Mutational analysis of a minibinder designed against ribosomal protein L30

The starting design was a helical minibinder of 90 residues that rested two helices and their connecting loop against its target, the 50S ribosomal protein L30 of Candidatus Woesearchaeota. All structures and outcomes described here were model predictions, not experimental results.

Target sequence: MAKKKEISEELKLLKEKVKDGKAILGTERVLKQLRLGNLDRIFLASNCPSEVKKDLTINAGLVGATLIDLELSNEELGVLCKKNFFITVLGIVKE

Starting binder: MPLTLEEVREKARVYAMELNGNLLYQGFTVEDFGEDPVASIQAFLVRKLSQENGIPEEEIENDPEAMRVLKEVAEEALEIFKRVKAKLDQ

Computed backbone of the complex, before any changes:
Amino acid sequence: MAKKKEISEELKLLKEKVKDGKAILGTERVLKQLRLGNLDRIFLASNCPSEVKKDLTINAGLVGATLIDLELSNEELGVLCKKNFFITVLGIVKE
Amino acid sequence: MPLTLEEVREKARVYAMELNGNLLYQGFTVEDFGEDPVASIQAFLVRKLSQENGIPEEEIENDPEAMRVLKEVAEEALEIFKRVKAKLDQ
Repeated sequence: MAKKKEISEELKLLKEKVKDGKAILGTERVLKQLRLGNLDRIFLASNCPSEVKKDLTINAGLVGATLIDLELSNEELGVLCKKNFFITVLGIVKE
Repeated sequence: MPLTLEEVREKARVYAMELNGNLLYQGFTVEDFGEDPVASIQAFLVRKLSQENGIPEEEIENDPEAMRVLKEVAEEALEIFKRVKAKLDQ
């Protein structure tokens, strides 16, 4: 119950950050910015490849970024973010 | 299903071309297609066909021939993306 409310709040934040241009989209760009310590948190679609998730989990742990697994497929995440393409990995830039 | 299979294929190819363009513009790689790339593209095509033509997604998903055609277009789109991406990376 508490996790469900927290996920809803994270999805609202995600939508706001994408609308404001404060989100990084795509595996390569997210991993690059994550390694630089520039991301506060990353979101993964439910169908993110396991090897990509492993890499992101390790790098997030090294830099202290929060990793959030969504129950949304990459197609659904794209719709949520109002994009004409699917999104498998998304990162929020540090303020 | 209000569209013929020929119309489904023709529209899906346009939607897939637009998708590939957006993915390439974003700098996406095959990893961004998810664990089952064809399934990801097919799901996108179902949604796009539904939205652009006013057809409930369920009606498309419950039509085996339409789903087969969309899978074929998704397979074509994935191969095109890989070819273009490989050329861009040379």

Binder residues Leu19, Leu23, Phe28, Phe33 and Ile41 gathered around a target loop bearing Phe85 and Phe86. Nearby, binder Asp32 hydrogen-bonded to target Thr27 and Thr88, binder Ser40 to target Asn47 and Asn74, and binder Arg47 formed a salt bridge with target Glu75. Each round mutated the best binder so far, termed the reference, and compared the variant with it.

Round 1 introduced T29S+E35S+A43R+E57P. Thr29 had touched target Glu28, Glu35 had made a backbone hydrogen bond with target Asn47, and Ala43 had lain against target Glu75; Glu57 had no stable contact. The model suggested that the set severely hindered recognition, and no reliable complex emerged. Proline may have disturbed the third helix, or arginine crowded the space alanine had filled.

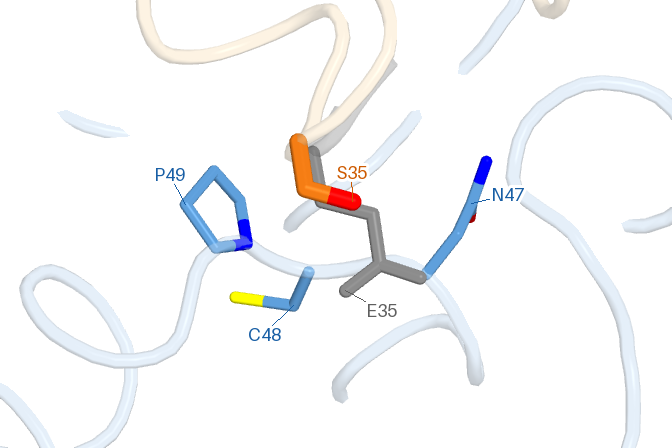
E35S overlaid on the earlier pose near target Asn47, Cys48 and Pro49, with the old side chain gray, the new one orange and target residues blue. Only one of the repeated predictions is pictured each time, with dashes for its possible hydrogen bonds; some don't hold up in repeat predictions, and the text doesn't count them.

Round 2 tested E31K+E61K. In the binder's loop, Glu31 had rested on target Val52, while Glu61 lay away from the interface. The predicted effect on binding was favorable, and the variant became the reference. Lys31 touched target Thr27 as well as Val52, and Lys61 made no lasting contact. Removing a negative charge near target Glu28 and Glu51 may have helped, although neither mutation was tested alone.

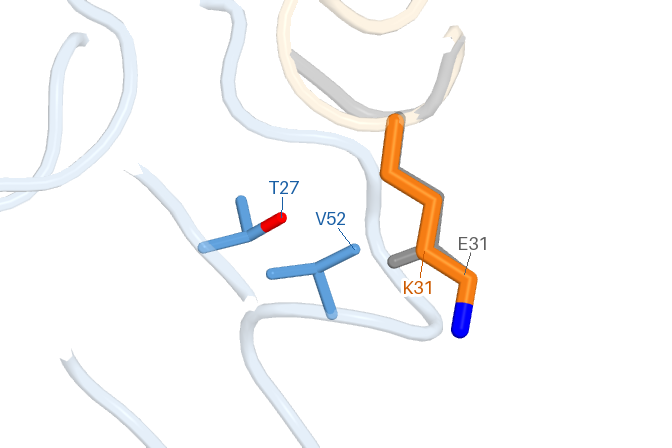
E31K beside target Thr27 and Val52.

In round 3, Q26D+T29H replaced Gln26, which had hydrogen-bonded to target Arg29 and leaned on Phe85, together with Thr29, the neighbor of target Glu28. Judged against the reference, the modelled hold was far looser. The binder adopted another pose, in which neither new residue engaged the target. Aspartate was perhaps too short to reproduce the packing of glutamine.

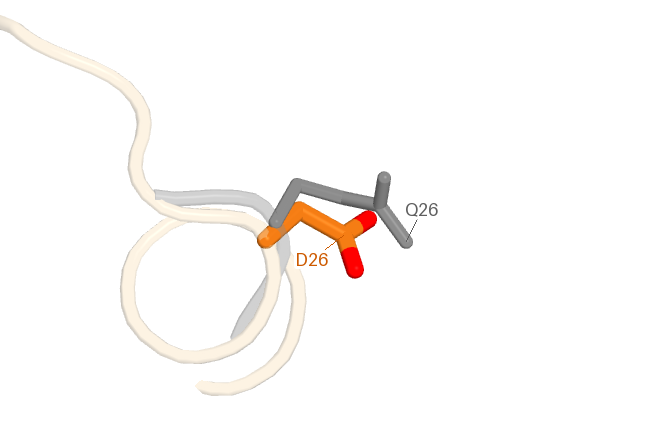
Q26D, with the old binder overlaid on the new pose and no target residue near enough to draw.

Round 4, Q26R+F33M, changed Gln26 again, along with Phe33, which had lain against target Phe86 and bonded to Asn74 through its backbone. The variant was predicted to engage the target much less strongly than the reference, and could not be placed with confidence. Plausibly, the new arginine was repelled by target Arg29, and flexible methionine substituted poorly for an aromatic ring.

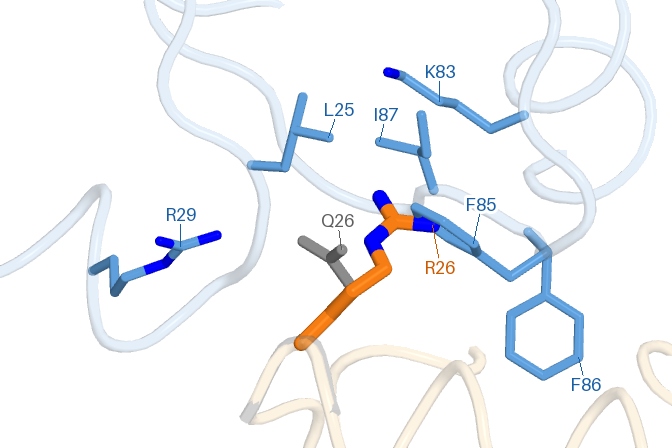
Q26R overlaid on the earlier pose among target Leu25, Arg29, Lys83, Phe85, Phe86 and Ile87.

Round 5 altered the second helix with S40F+R47Q. Ser40 had bonded to target Asn47 and Asn74 beside Phe86, and Arg47 had paired with target Glu75 while touching Val79. Relative to the reference, the mutations seemed in the model to strongly disfavor complex formation, leaving no dependable pose. A bulky ring could not supply the hydroxyl's bonds, nor glutamine the salt bridge, so either might have been responsible.

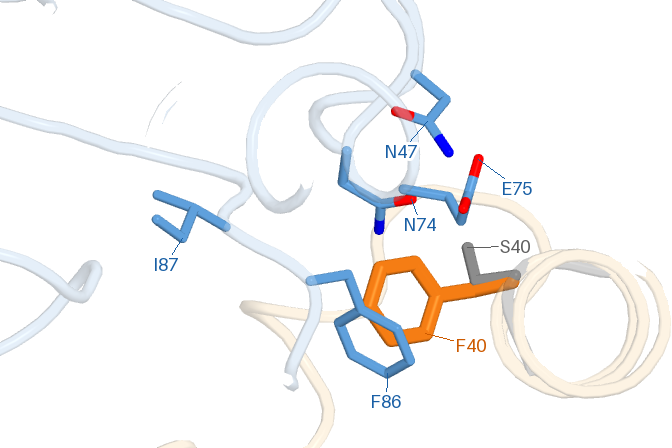
S40F overlaid on the earlier pose near target Asn47, Asn74, Glu75, Phe86 and Ile87.

Round 6 combined Q26R+F33L+E35L+S40F. The original residues had contacted, respectively, target Arg29 and Phe85; Asn74 and Phe86; Asn47, Pro49 and Ser50; and Asn47, Asn74 and Phe86. The model indicated greatly impaired recognition. The binder moved elsewhere and none of the new side chains held a contact, probably because so much of the interface had changed together.

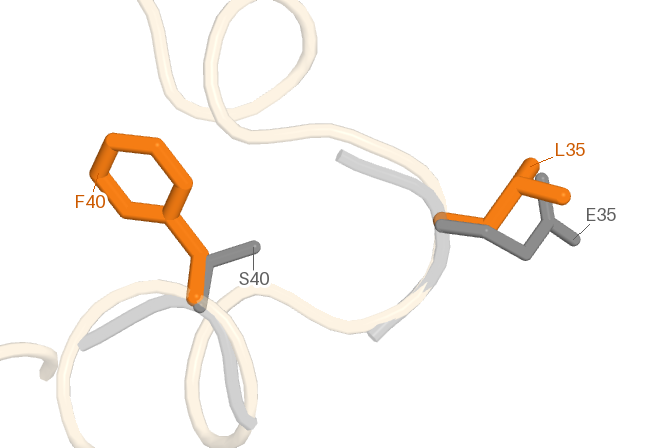
S40F and E35L, with the old binder overlaid on the new pose and no target residue within drawing range.

Round 7 made N22Y+T29I. Asn22, in the first helix, had bonded to the backbone of target Asn84 and touched Phe85, and Thr29 had met target Glu28. The computed effect on binding was highly unfavorable, with no credible pose. Tyrosine may have been too large for this site, and isoleucine offered no polar group to the glutamate.

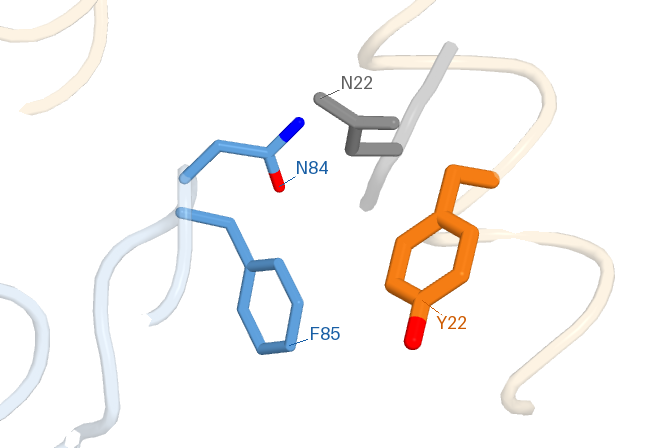
N22Y beside target Asn84 and Phe85.

In round 8, L19Y+Q26K replaced the leucine lying across target Phe85 and Phe86 and the glutamine next to target Arg29. The predicted hold was looser than that of the reference. The pose changed, and neither Tyr19 nor Lys26 kept a contact. Extra bulk against the rings, or another positive charge beside Arg29, could have displaced the helix.

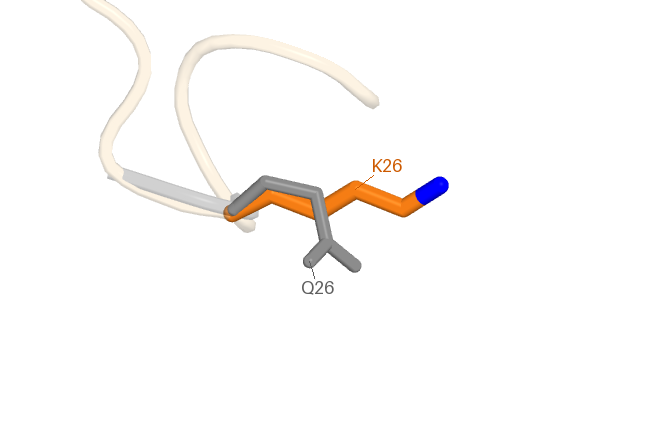
Q26K, with the old binder overlaid on the new pose and no target residue close enough to show.

Round 9, L19F+S40D, changed Leu19 on the target's two phenylalanines and Ser40 between its Asn47 and Asn74. The variant was expected to engage the target far more weakly than the reference, and no trustworthy arrangement was found. Position 19 may have lacked room for a ring, while aspartate would have brought charge into a close polar site and removed a hydrogen-bond donor.

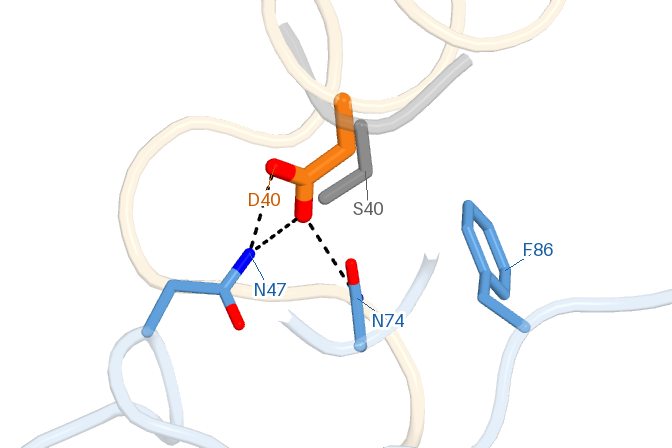
S40D among target Asn47, Asn74 and Phe86.

Round 10 tested L23Q+E35D. Leu23 had covered target Phe85 and Phe86, and Glu35 had contacted target Asn47, Pro49 and Ser50. In the prediction, the pair strongly disfavored complex formation. Gln23 bonded to the backbone of Phe86 but left Phe85, and Asp35 retained Asn47 and Pro49 but lost Ser50. Binder Asn22 and Phe44 gained packing, yet Leu19 lost target Phe85, Ile41 lost Phe86, and Ser40 lost its bond to Asn74. A polar residue had apparently unsettled the hydrophobic cluster.

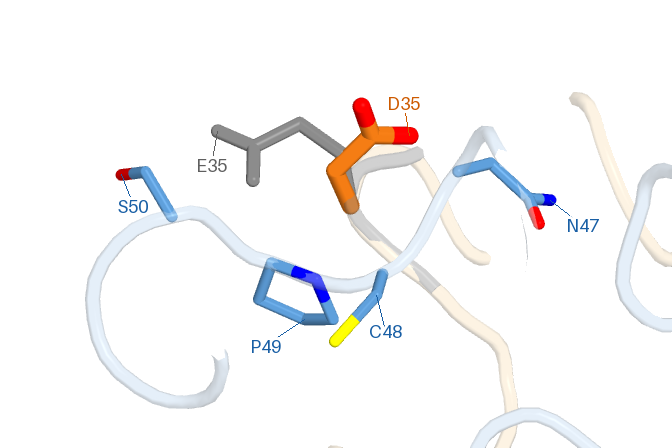
E35D beside target Asn47, Cys48, Pro49 and Ser50.

Round 11 introduced T29S+A43L, at the residues that had touched target Glu28 and Glu75, respectively. The model suggested that this hindered recognition. Ser29 only grazed Glu28, and Leu43, despite its size, made no persistent contact. The loss of both small packing interactions was a likely explanation.

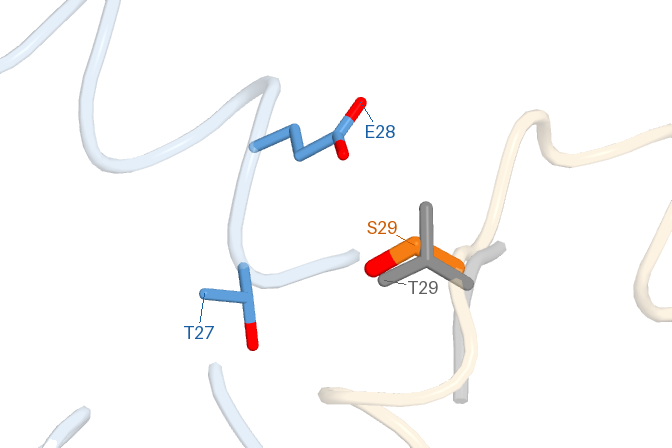
T29S near target Thr27 and Glu28.

In round 12, F33L+R47M removed the ring that lay on target Phe86 and the arginine paired with target Glu75. The predicted effect on binding was markedly unfavorable, and the model settled on no pose. Both replacements were hydrophobic, but presumably could not stand in for aromatic packing and charge pairing.

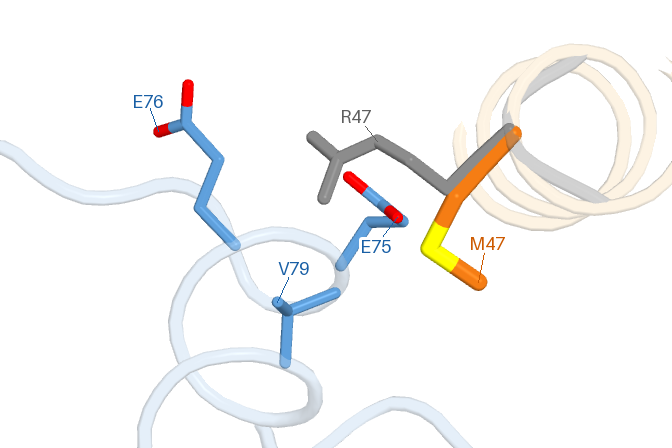
R47M overlaid on the earlier pose near target Glu75, Glu76 and Val79.

Round 13 made N22S+K31F. Asn22 had bonded to target Asn84 and touched Phe85, and Lys31 had lain over target Thr27 and Val52. Judged against the reference, the modelled hold was firmer, and the variant took its place. Ser22 kept Phe85 but lost the hydrogen bond, while Phe31 covered Thr27 and Val52. A ring probably suited their methyl groups better than lysine had, though the two mutations were not separated.

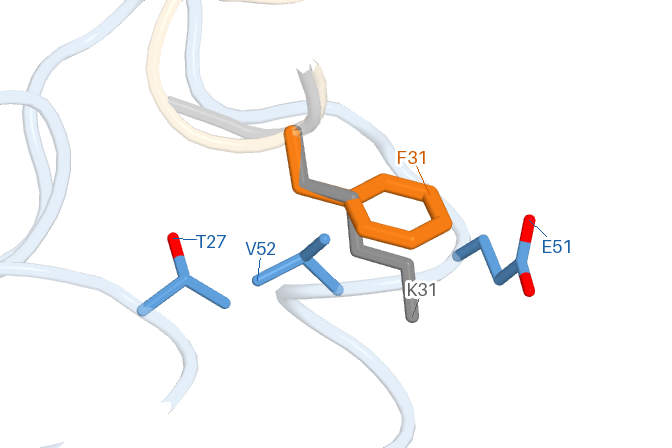
K31F near target Thr27, Glu51 and Val52.

Round 14 combined L23A+Q26M+F33Q+A43V. Leu23, Gln26 and Phe33 had all contacted the target's phenylalanine pair, with Gln26 and Phe33 also making backbone bonds, and Ala43 had touched target Glu75. The variant was predicted to bind much less strongly than the reference and had no convincing pose. Shrinking Leu23 and making position 33 polar likely stripped cover from the target's rings.

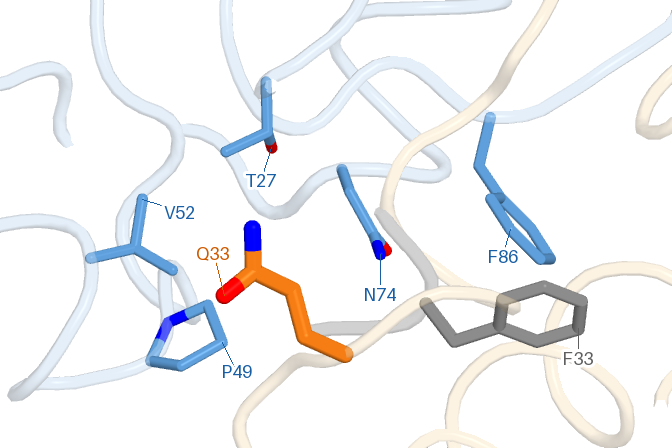
F33Q overlaid on the earlier pose among target Thr27, Pro49, Val52, Asn74 and Phe86.

Round 15, L23E+I41F, replaced two residues that had pressed on target Phe86, Leu23 also reaching Phe85. The computation indicated that complex formation was heavily disfavored, and the binder's position was uncertain. Burying a carboxylate against aromatic rings is costly, and phenylalanine may have overfilled the space of Ile41.

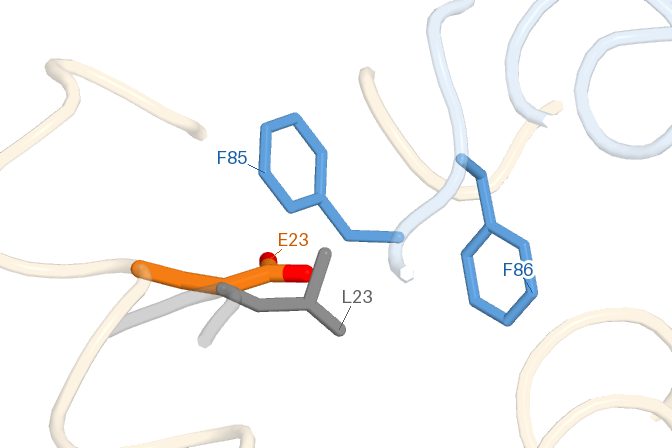
L23E beside target Phe85 and Phe86.

Round 16 introduced S22N+Q51E+P56S+V84E. Of the binder residues replaced, only Ser22 had a steady contact, with target Phe85. The model suggested enhanced recognition, and this variant became the reference. The restored Asn22 hydrogen-bonded to target Asn84 and retained Phe85, while the other new residues remained off the interface. The recovered bond was the simplest explanation, but effects on the binder's fold or charge could not be excluded.

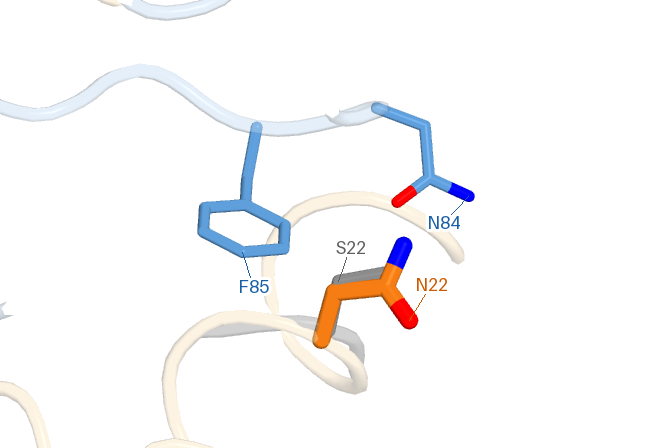
S22N beside target Asn84 and Phe85.

Round 17 tested N22D+S40G, at the residues hydrogen-bonded to target Asn84 and to target Asn47 and Asn74. The computed effect on binding was very unfavorable. Asp22 still touched Phe85 without bonding to Asn84, and Gly40 merely brushed Phe86. Since the design with Ser22 had managed without the Asn84 bond, the missing hydroxyl at position 40 or the new charge at 22 probably mattered more.

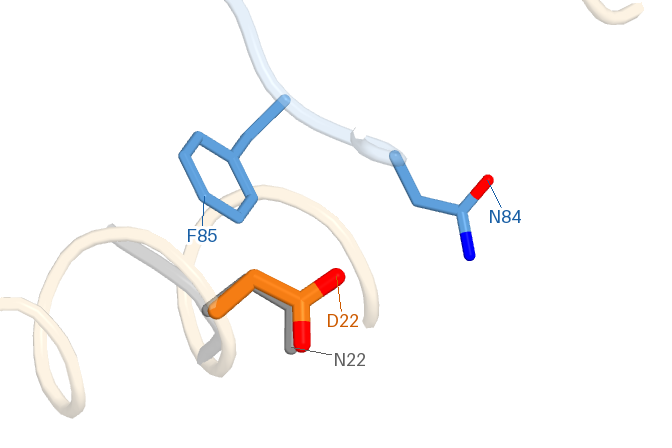
N22D near target Asn84 and Phe85.

In round 18, Q26E+E35D changed Gln26, which touched target Phe85 and bonded through its backbone to Arg29, and Glu35, which contacted target Asn47 and Pro49. The predicted hold was neither appreciably firmer nor looser, so the reference was retained. Glu26 preserved its contacts and added a salt bridge to Arg29, while Asp35 kept the backbone bond and packed on Asn47 instead of Pro49. The contacts did not explain why the salt bridge brought no net gain. The tolerance of Asp35 did point to L23Q as the likelier liability in round 10.

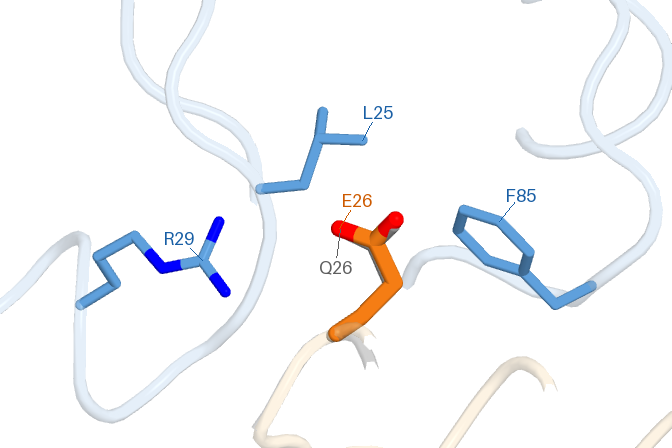
Q26E near target Leu25, Arg29 and Phe85.

Round 19 made L19N+G27A. Leu19 had spanned target Phe85 and Phe86, and Gly27, in the loop, had scarcely reached target Glu28. The variant was expected to engage the target far less strongly than the reference, and yielded no reliable complex. Asparagine likely matched the rings poorly, and alanine may have restricted the turn out of the first helix.

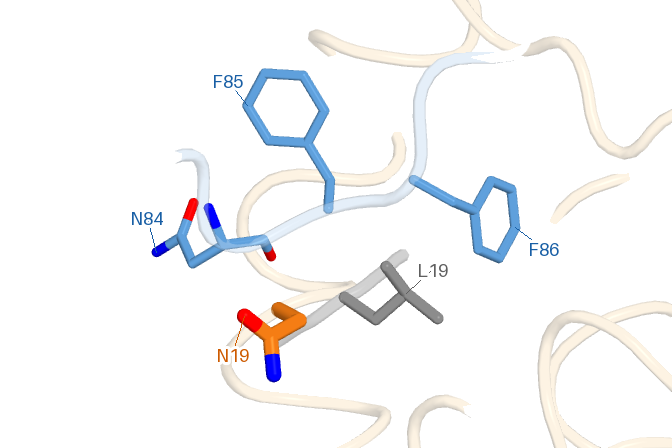
L19N overlaid on the earlier pose near target Asn84, Phe85 and Phe86.

The best design was therefore that of round 16, carrying E31F+Q51E+P56S+E61K+V84E relative to the start. Its predicted binding was far better than that of the starting design, and its interface was modelled with confidence. Phe31, on target Thr27, Glu51 and Val52, was its only altered contact residue.

Final binder: MPLTLEEVREKARVYAMELNGNLLYQGFTVFDFGEDPVASIQAFLVRKLSEENGISEEEIKNDPEAMRVLKEVAEEALEIFKREKAKLDQ

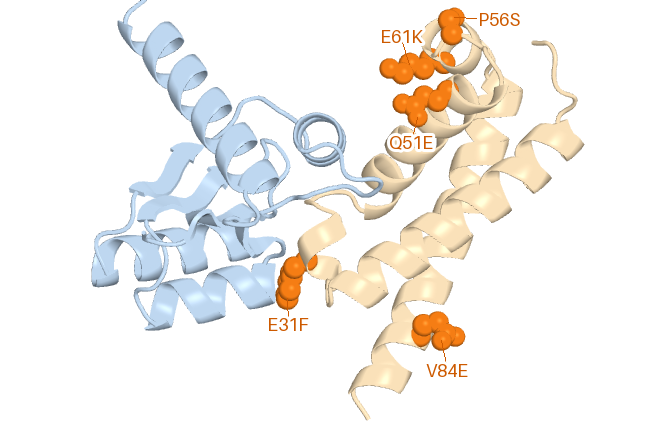
The final complex, with the target pale blue, the binder pale orange and side chains differing from the start shown as orange spheres.

Although mutations were always tested in groups, the predictions favored a consistent arrangement. Target Phe85 and Phe86 were best covered by binder leucines at 19 and 23, phenylalanine at 33 and isoleucine at 41, with the unvaried Phe28 alongside. Around this cluster, the model preferred serine at 40 for target Asn47 and Asn74, arginine at 47 and a small alanine at 43 for Glu75, asparagine at 22 for Asn84, threonine at 29 for Glu28, and phenylalanine at 31 over Thr27 and Val52. The bonds made by binder Asp32 were present in both the starting and final designs but were never tested. Position 26 accepted glutamine or glutamate, and position 35 either acidic residue. The predictions argued against polar groups or added bulk in the hydrophobic cluster, positive charge beside target Arg29, and replacement of the binder's Ser40 or Arg47.